Engineer: The surface our nanobody covers is a strand edge and neighboring helix on a putative anti-sigma regulatory factor, a serine/threonine protein kinase from Desulfonatronovibrionaceae.

The target is: MLQLILKDTVTPCRARMIARGVKAFLDTFVTSDVLFDIELVLTESCNNAALHAYQGLPGELEIKLDIVENEQVGLQVRDWGREFQCPWTLPDNNQESGRGIYIMRQVMHTFDYSRVEDSNVFSFTKKVEPEQWKECI

The starting binder is: DVQLVESGGGLVQAGGSLRLSCAASGFTFGDGYMYWGRQAPGKGREWVSGIHEHFNWIAYAKSVKGRFTISRDNAKNTLYLQMNNLKPEDTALYYCARKDFSGDPITYWGQGTQVTVSS

Co-folded model of the target and the binder:
């Protein structure tokens, strides 16, 4: 098992760059179809932190990545911004924030949100099939 | 042409330290990702530690966390791995690698440097 912990400042301009940085580490271990889903989830999670939790202002972001070889990739995205209102039902098509949560739930095996010690914690897992692991590291 | 050349390996007693270097040429550090891997005799390759060239985002395998430290010197185009409290199970051929993300992902490999830890 491998764990990566990244701490950075998130802004709307940096959200995609942060997601690409995590993708760069994951590319060593998993194939591109897994990477695409993870990048999508990270971009949405970082955007939610930047735009909603921090309302466009810079804020602290922590990303924990757990790679369980031959099983799954786990991801936790934590911010210390405003509490997130997580919609448990499918939102209207015109609600962009709710649409992002729906998309993340569709591409990940599990999705969870909690408010912990004045922080928002989003947790995700994606099961990775044997053929989706890279053999040459 | 991209070239990665490792050095600093050798024979060391358990509990000792070594510092590996990876001299890079044929590119300038930027939006790439560099890492150290190792391969013990008769075993598969193991990822050890990696660093993003632009951001100081660093990762370690659980087996080396707290004992190994990855770093870089962009002025010298050199990647380092400081290995402390070495154990016999750290015995391996250590190699550096670089992933280039400027187009289709391509990985460049060094030849490796042997580290042998005696008990």

Analyst: All structures and binding effects here are computed, not observed. Numbering is sequential along each chain, not by an antibody scheme.

Engineer: Does the binder with W57K+F101L hold the target more tightly than the start does?

Analyst: No, far less tightly, by prediction. In CDR2, W57 lies against target L6, I18, G21 and F25 and hydrogen-bonds to D8, while F101 in CDR3 meets target A24 and D27. The variant cannot be placed reliably. Lysine probably suits that greasy patch poorly, though either change could be responsible.

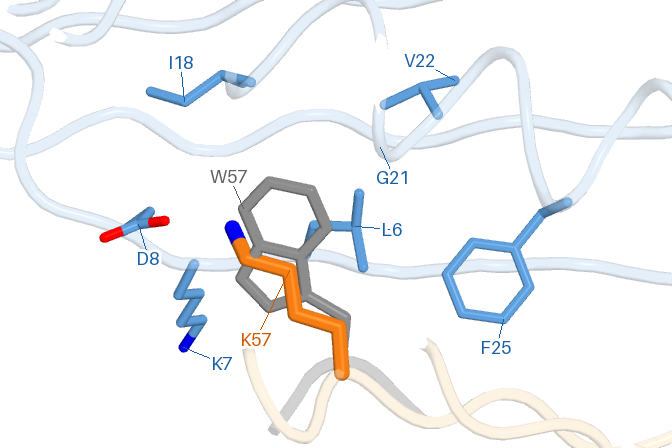
W57K overlaid on the earlier pose, with the old side chain gray, the new one orange, and target residues including L6, I18 and F25 blue. Only one of the repeated predictions is pictured each time, with dashes for its possible hydrogen bonds; the text goes by what most predictions agree on, which may be fewer bonds.

Engineer: Is Y35N+F55V an upgrade or a downgrade?

Analyst: A large predicted downgrade. Binder Y35 only grazes target T28 and I137, and F55 rests on target M17. With both rings gone, no dependable binding position emerges, perhaps because the smaller side chains leave gaps.

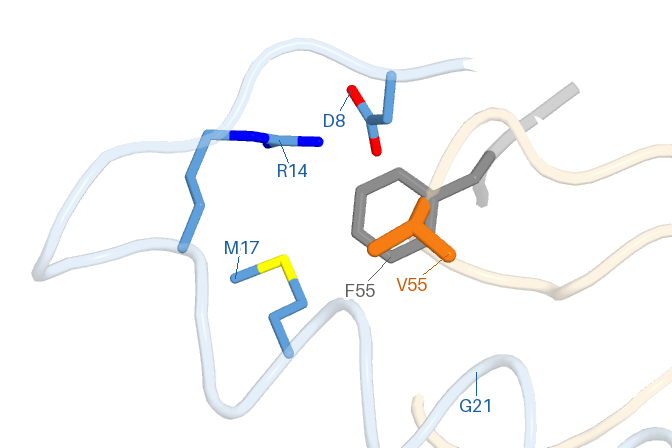
F55V beside target R14, M17 and G21.

Engineer: Does H54S+F55L reduce affinity?

Analyst: No, it greatly raises predicted affinity, and this becomes the parent sequence for the next step. Binder position 54 has no lasting contact either way. Where F55 meets only target M17, L55 reaches L6, M17 and I18. Binder N56 gains hydrogen bonds to target D8 and the K7 backbone, although W57 loses target I18. Leucine may fit closely enough to let CDR2 pair with the strand, but serine could also help shape the loop.

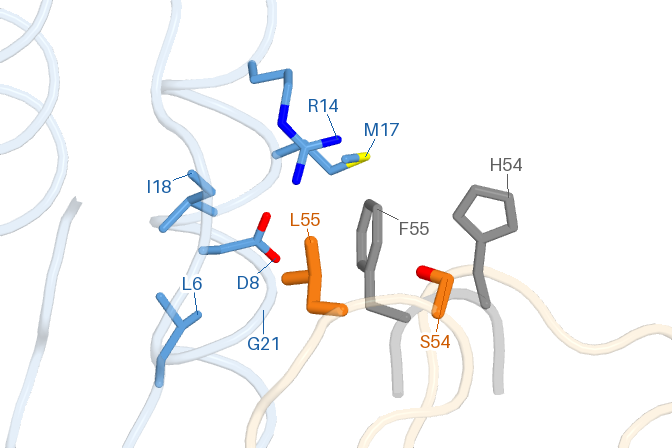
H54S+F55L with target L6, M17 and I18.

Engineer: Would Y33L+W57Y disrupt binding?

Analyst: Yes, modelled binding is severely disrupted. In the parent sequence, Y33 in CDR1 touches target A24 and F25 and hydrogen-bonds to T28. Binder W57 covers target L4, L6 and F25 and bonds to the G21 backbone. The variant finds no convincing fit, possibly because leucine lacks the hydroxyl and tyrosine places its donor differently from tryptophan.

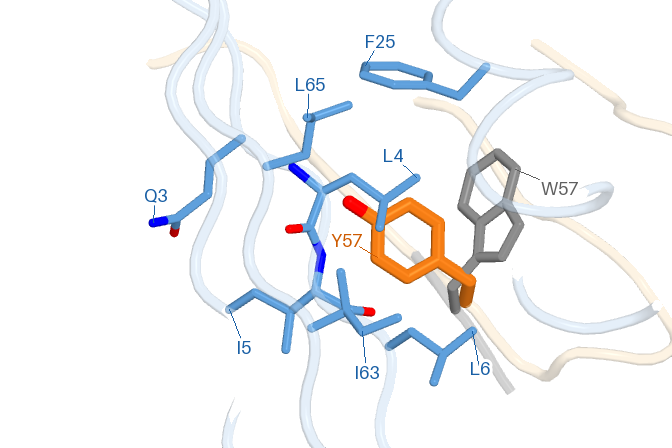
W57Y overlaid on the earlier pose, near target L4, L6 and F25.

Engineer: Is Y33M+L55D a stronger binder?

Analyst: No, it is predicted to be far weaker, and its placement is uncertain. Methionine cannot reproduce tyrosine's bond to target T28, and aspartate would put a charge against nonpolar target L6, M17 and I18. Both are plausible costs.

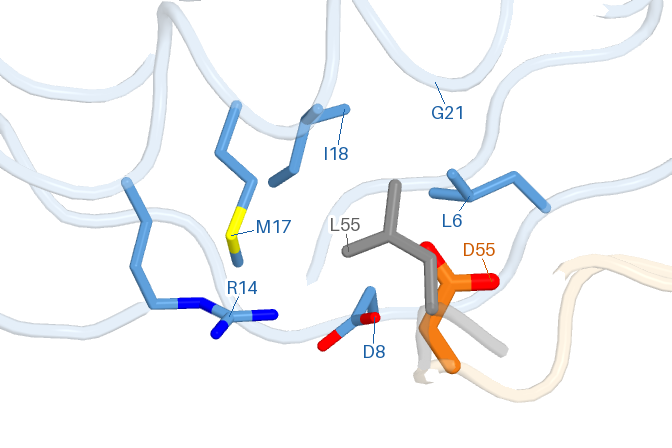
L55D overlaid on the earlier pose, near target L6, M17 and I18.

Engineer: Does Y33F+I58L bind more tightly than the parent sequence?

Analyst: No, less tightly in the model. Binder L58 keeps the backbone bond to target I5, but F33 retains only target F25, losing A24 and the T28 bond. CDR2 also loses contacts with target D8, I18 and G21. The missing hydroxyl is a reasonable suspect, though it isn't tested alone.

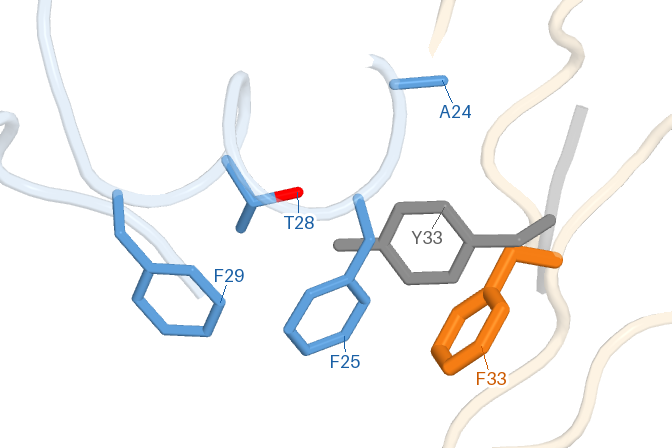
Y33F beside target A24, F25 and T28.

Engineer: Upgrade or downgrade for W57R+K99Y?

Analyst: A steep computed downgrade, with no trustworthy complex. Arginine brings charge to the hydrophobic patch under binder W57, and replacing binder K99 removes a salt bridge to target D27. Any relief from repulsion by target K134 apparently fails to compensate.

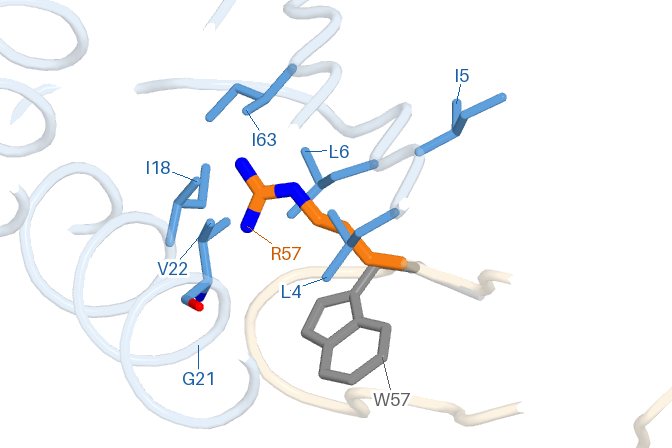
W57R overlaid on the earlier pose, near target L4, L6 and V22.

Engineer: Does L55Y+F101P lower affinity?

Analyst: Yes, expected affinity falls sharply. Binder Y55 touches only target M17, and N56 loses its bonds to target K7 and D8. That echoes the starting phenylalanine, suggesting that rings fit poorly here. Proline also gives up binder F101's contacts with target K23, A24 and D27 and its backbone bond to R20.

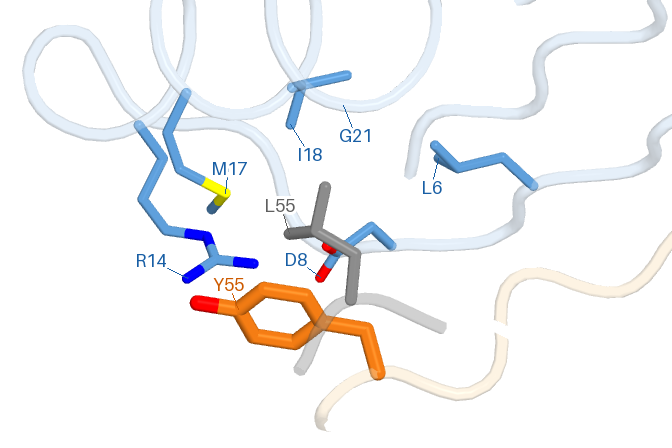
L55Y beside target D8, M17 and I18.

Engineer: Would W57Y+S102Q disturb binding?

Analyst: Yes, badly, the prediction says, and no clear arrangement results. Binder S102 merely brushes target R20, so suspicion leans toward position 57, where tyrosine may not match tryptophan's fit over target L4, L6 and F25.

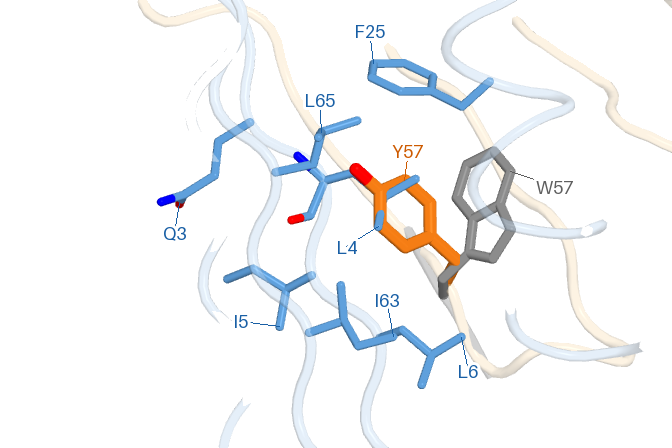
W57Y overlaid on the earlier pose, beside target L4, I5, L6 and F25.

Engineer: Does A59W+S102W make a stronger binder?

Analyst: No, a much weaker one is expected, with no reliable placement. The binder's small A59 already sits against target L4 and F25, so tryptophan probably lacks room. Added bulk near target R20 could contribute too.

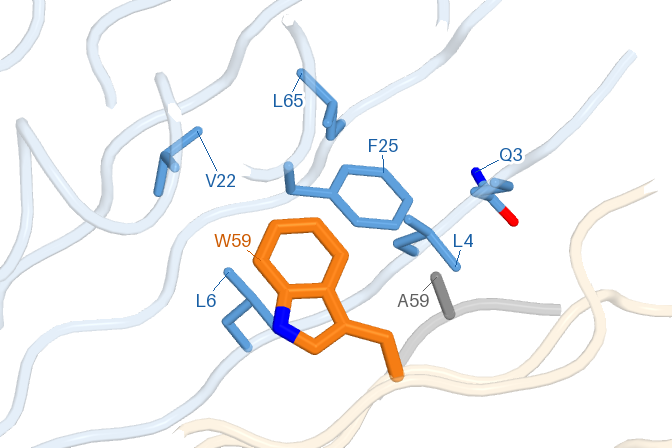
A59W among target L4, L6 and F25.

Engineer: Is binding tighter with L55I+I58P?

Analyst: No, it is modelled as far looser, without a settled position. Binder I58 pairs with the backbone of target I5, and proline, lacking an amide hydrogen, tends to break such pairing. Isoleucine's earlier branching may also spoil leucine's fit against target M17 and I18.

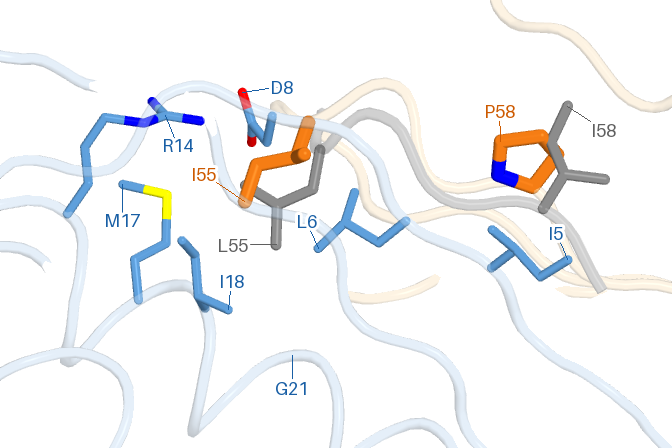
L55I+I58P with target I5, M17 and I18.

Engineer: Is Y33F+P105S an upgrade?

Analyst: It is a major predicted downgrade. Binder F33 again loses target A24 and T28, while serine gives up P105's contact with target D27. CDR2 also sheds contacts with target K7, D8 and I18, hinting that the disturbance spreads.

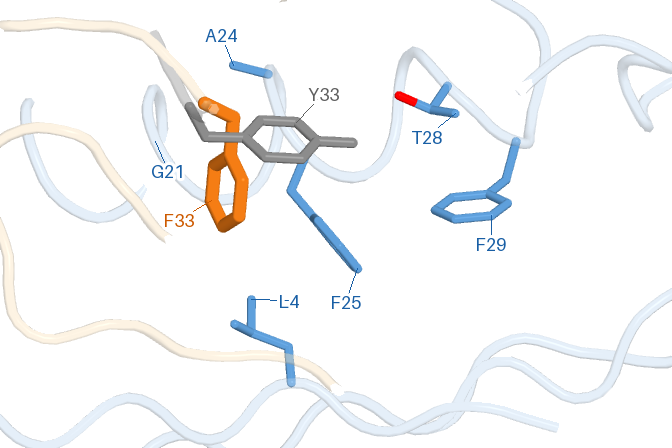
Y33F near target A24, F25, T28 and F29.

Engineer: Does I58D+P105K reduce affinity?

Analyst: No, computed affinity rises, and both changes join the parent sequence. Binder D58 keeps the backbone bond to target I5, K105 only skims target D27 where proline rests against it, and F101 loses its bond to target R20. These contacts don't explain the gain.

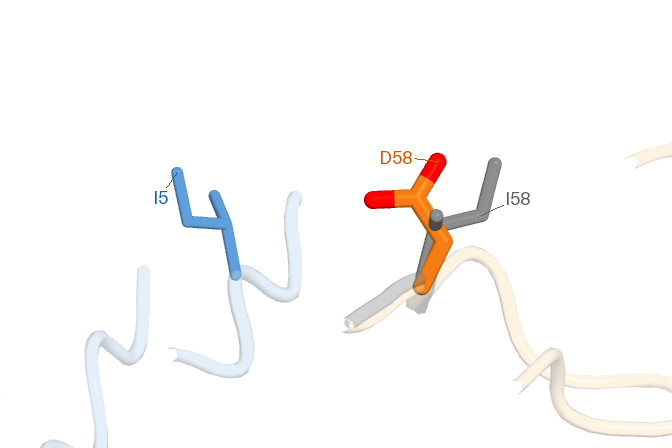
I58D beside target I5.

Engineer: Would W57M+K105P disrupt binding?

Analyst: No, predicted binding looks about the same, and the parent sequence stays. Binder M57 keeps target L4, L6 and G21, trading F25 and the hydrogen bond for V22. A flexible nonpolar chain can apparently fill this patch. Either residue at 105 just skims target D27. Binder Y33 loses target A24 and the T28 bond, so that bond seems not to be indispensable.

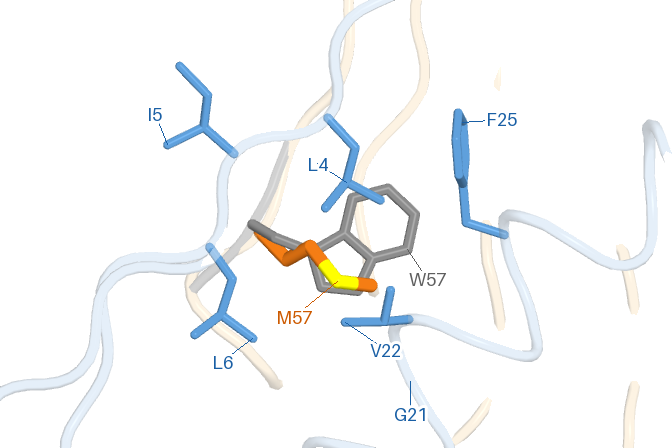
W57M among target L4, L6, G21 and V22.

Engineer: Is Y33F+D58I a stronger binder?

Analyst: No, far weaker by prediction. The backbone bond to target I5 survives, but binder F33 trades target A24 and T28 for L4. Binder L55 leaves target M17 and I18, although W57 gains a bond to target D8. The interface seems to shift, and either change may contribute.

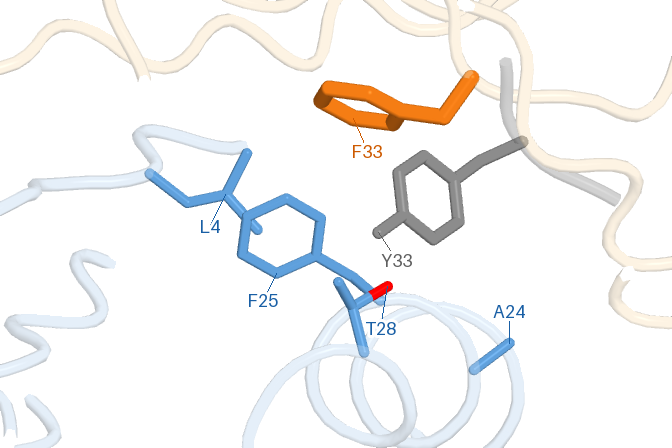
Y33F beside target L4, F25 and T28.

Engineer: Does L55N+W57Y bind more tightly?

Analyst: No, much less tightly in the model, which offers no credible complex. Polar asparagine likely suits target M17 and I18 less than leucine does, and tyrosine again replaces tryptophan over the target's hydrophobic L4, L6 and F25.

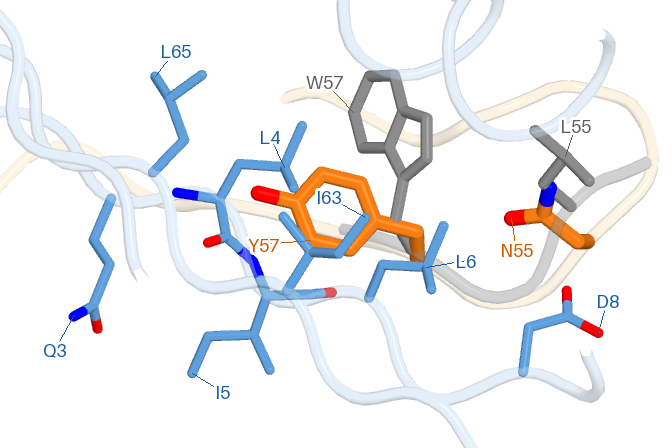
L55N+W57Y overlaid on the earlier pose, near target L4, L6 and D8.

Engineer: Is A59R+F101S an upgrade or a downgrade?

Analyst: A large computed downgrade. The binder sits differently: A59's contacts with target L4 and F25 give way to an R59 salt bridge with target E44, and position 101 moves from target R20 and A24 to Q106. Arginine probably cannot fit where alanine does.

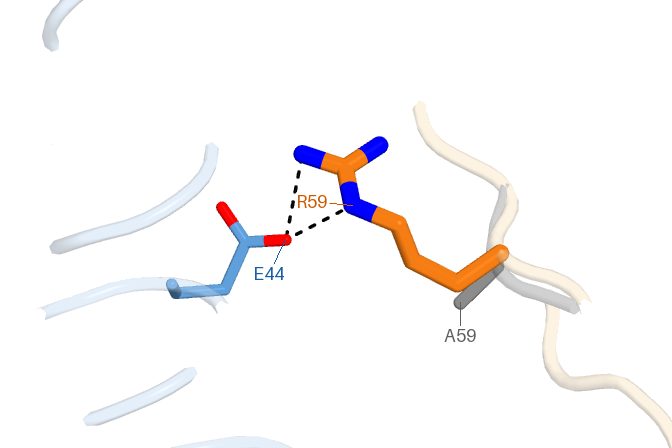
A59R with target E44, the old binder overlaid on the new pose.

Engineer: Which design ranks highest overall?

Analyst: The one carrying H54S+F55L+I58D+P105K. It has a confidently modelled interface and is predicted to bind far better than the start.

Its sequence is: DVQLVESGGGLVQAGGSLRLSCAASGFTFGDGYMYWGRQAPGKGREWVSGIHESLNWDAYAKSVKGRFTISRDNAKNTLYLQMNNLKPEDTALYYCARKDFSGDKITYWGQGTQVTVSS

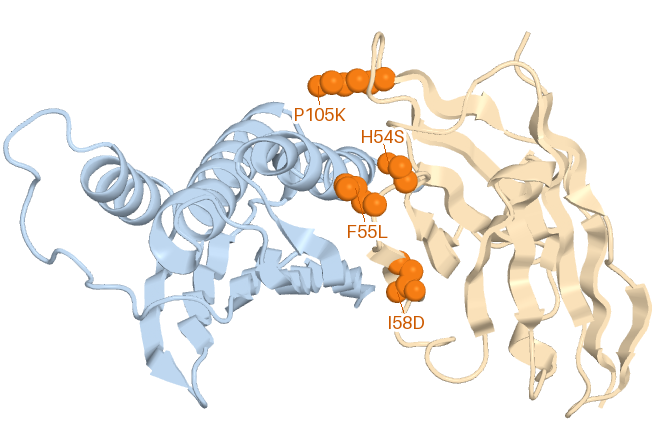
The final complex, target pale blue and binder pale orange, with side chains that differ from the start as orange spheres.

Engineer: What does this target want from a binder?

Analyst: The predictions favor backbone pairing along the target's edge, with binder N56, D58, Y60 and K62 bonding to target K7, I5, Q3 and M1. Beside that, they favor closely fitted nonpolar side chains: leucine at 55 against target M17 and I18, tryptophan or possibly methionine at 57 over target L4 and L6, and small alanine at 59. Framework W47 covers target L2, F25, F29 and I137.

Along the helix, they favor tyrosine at 33 by target F25 and T28, lysine at 99 opposite target D27, and phenylalanine at 101 on target R20 and A24. Variants fare poorly with rings or polar groups at 55, positive charge or tyrosine at 57, proline at 58, bulk at 59, or Y33 replaced. Since every step pairs two changes, each single-position preference remains an inference.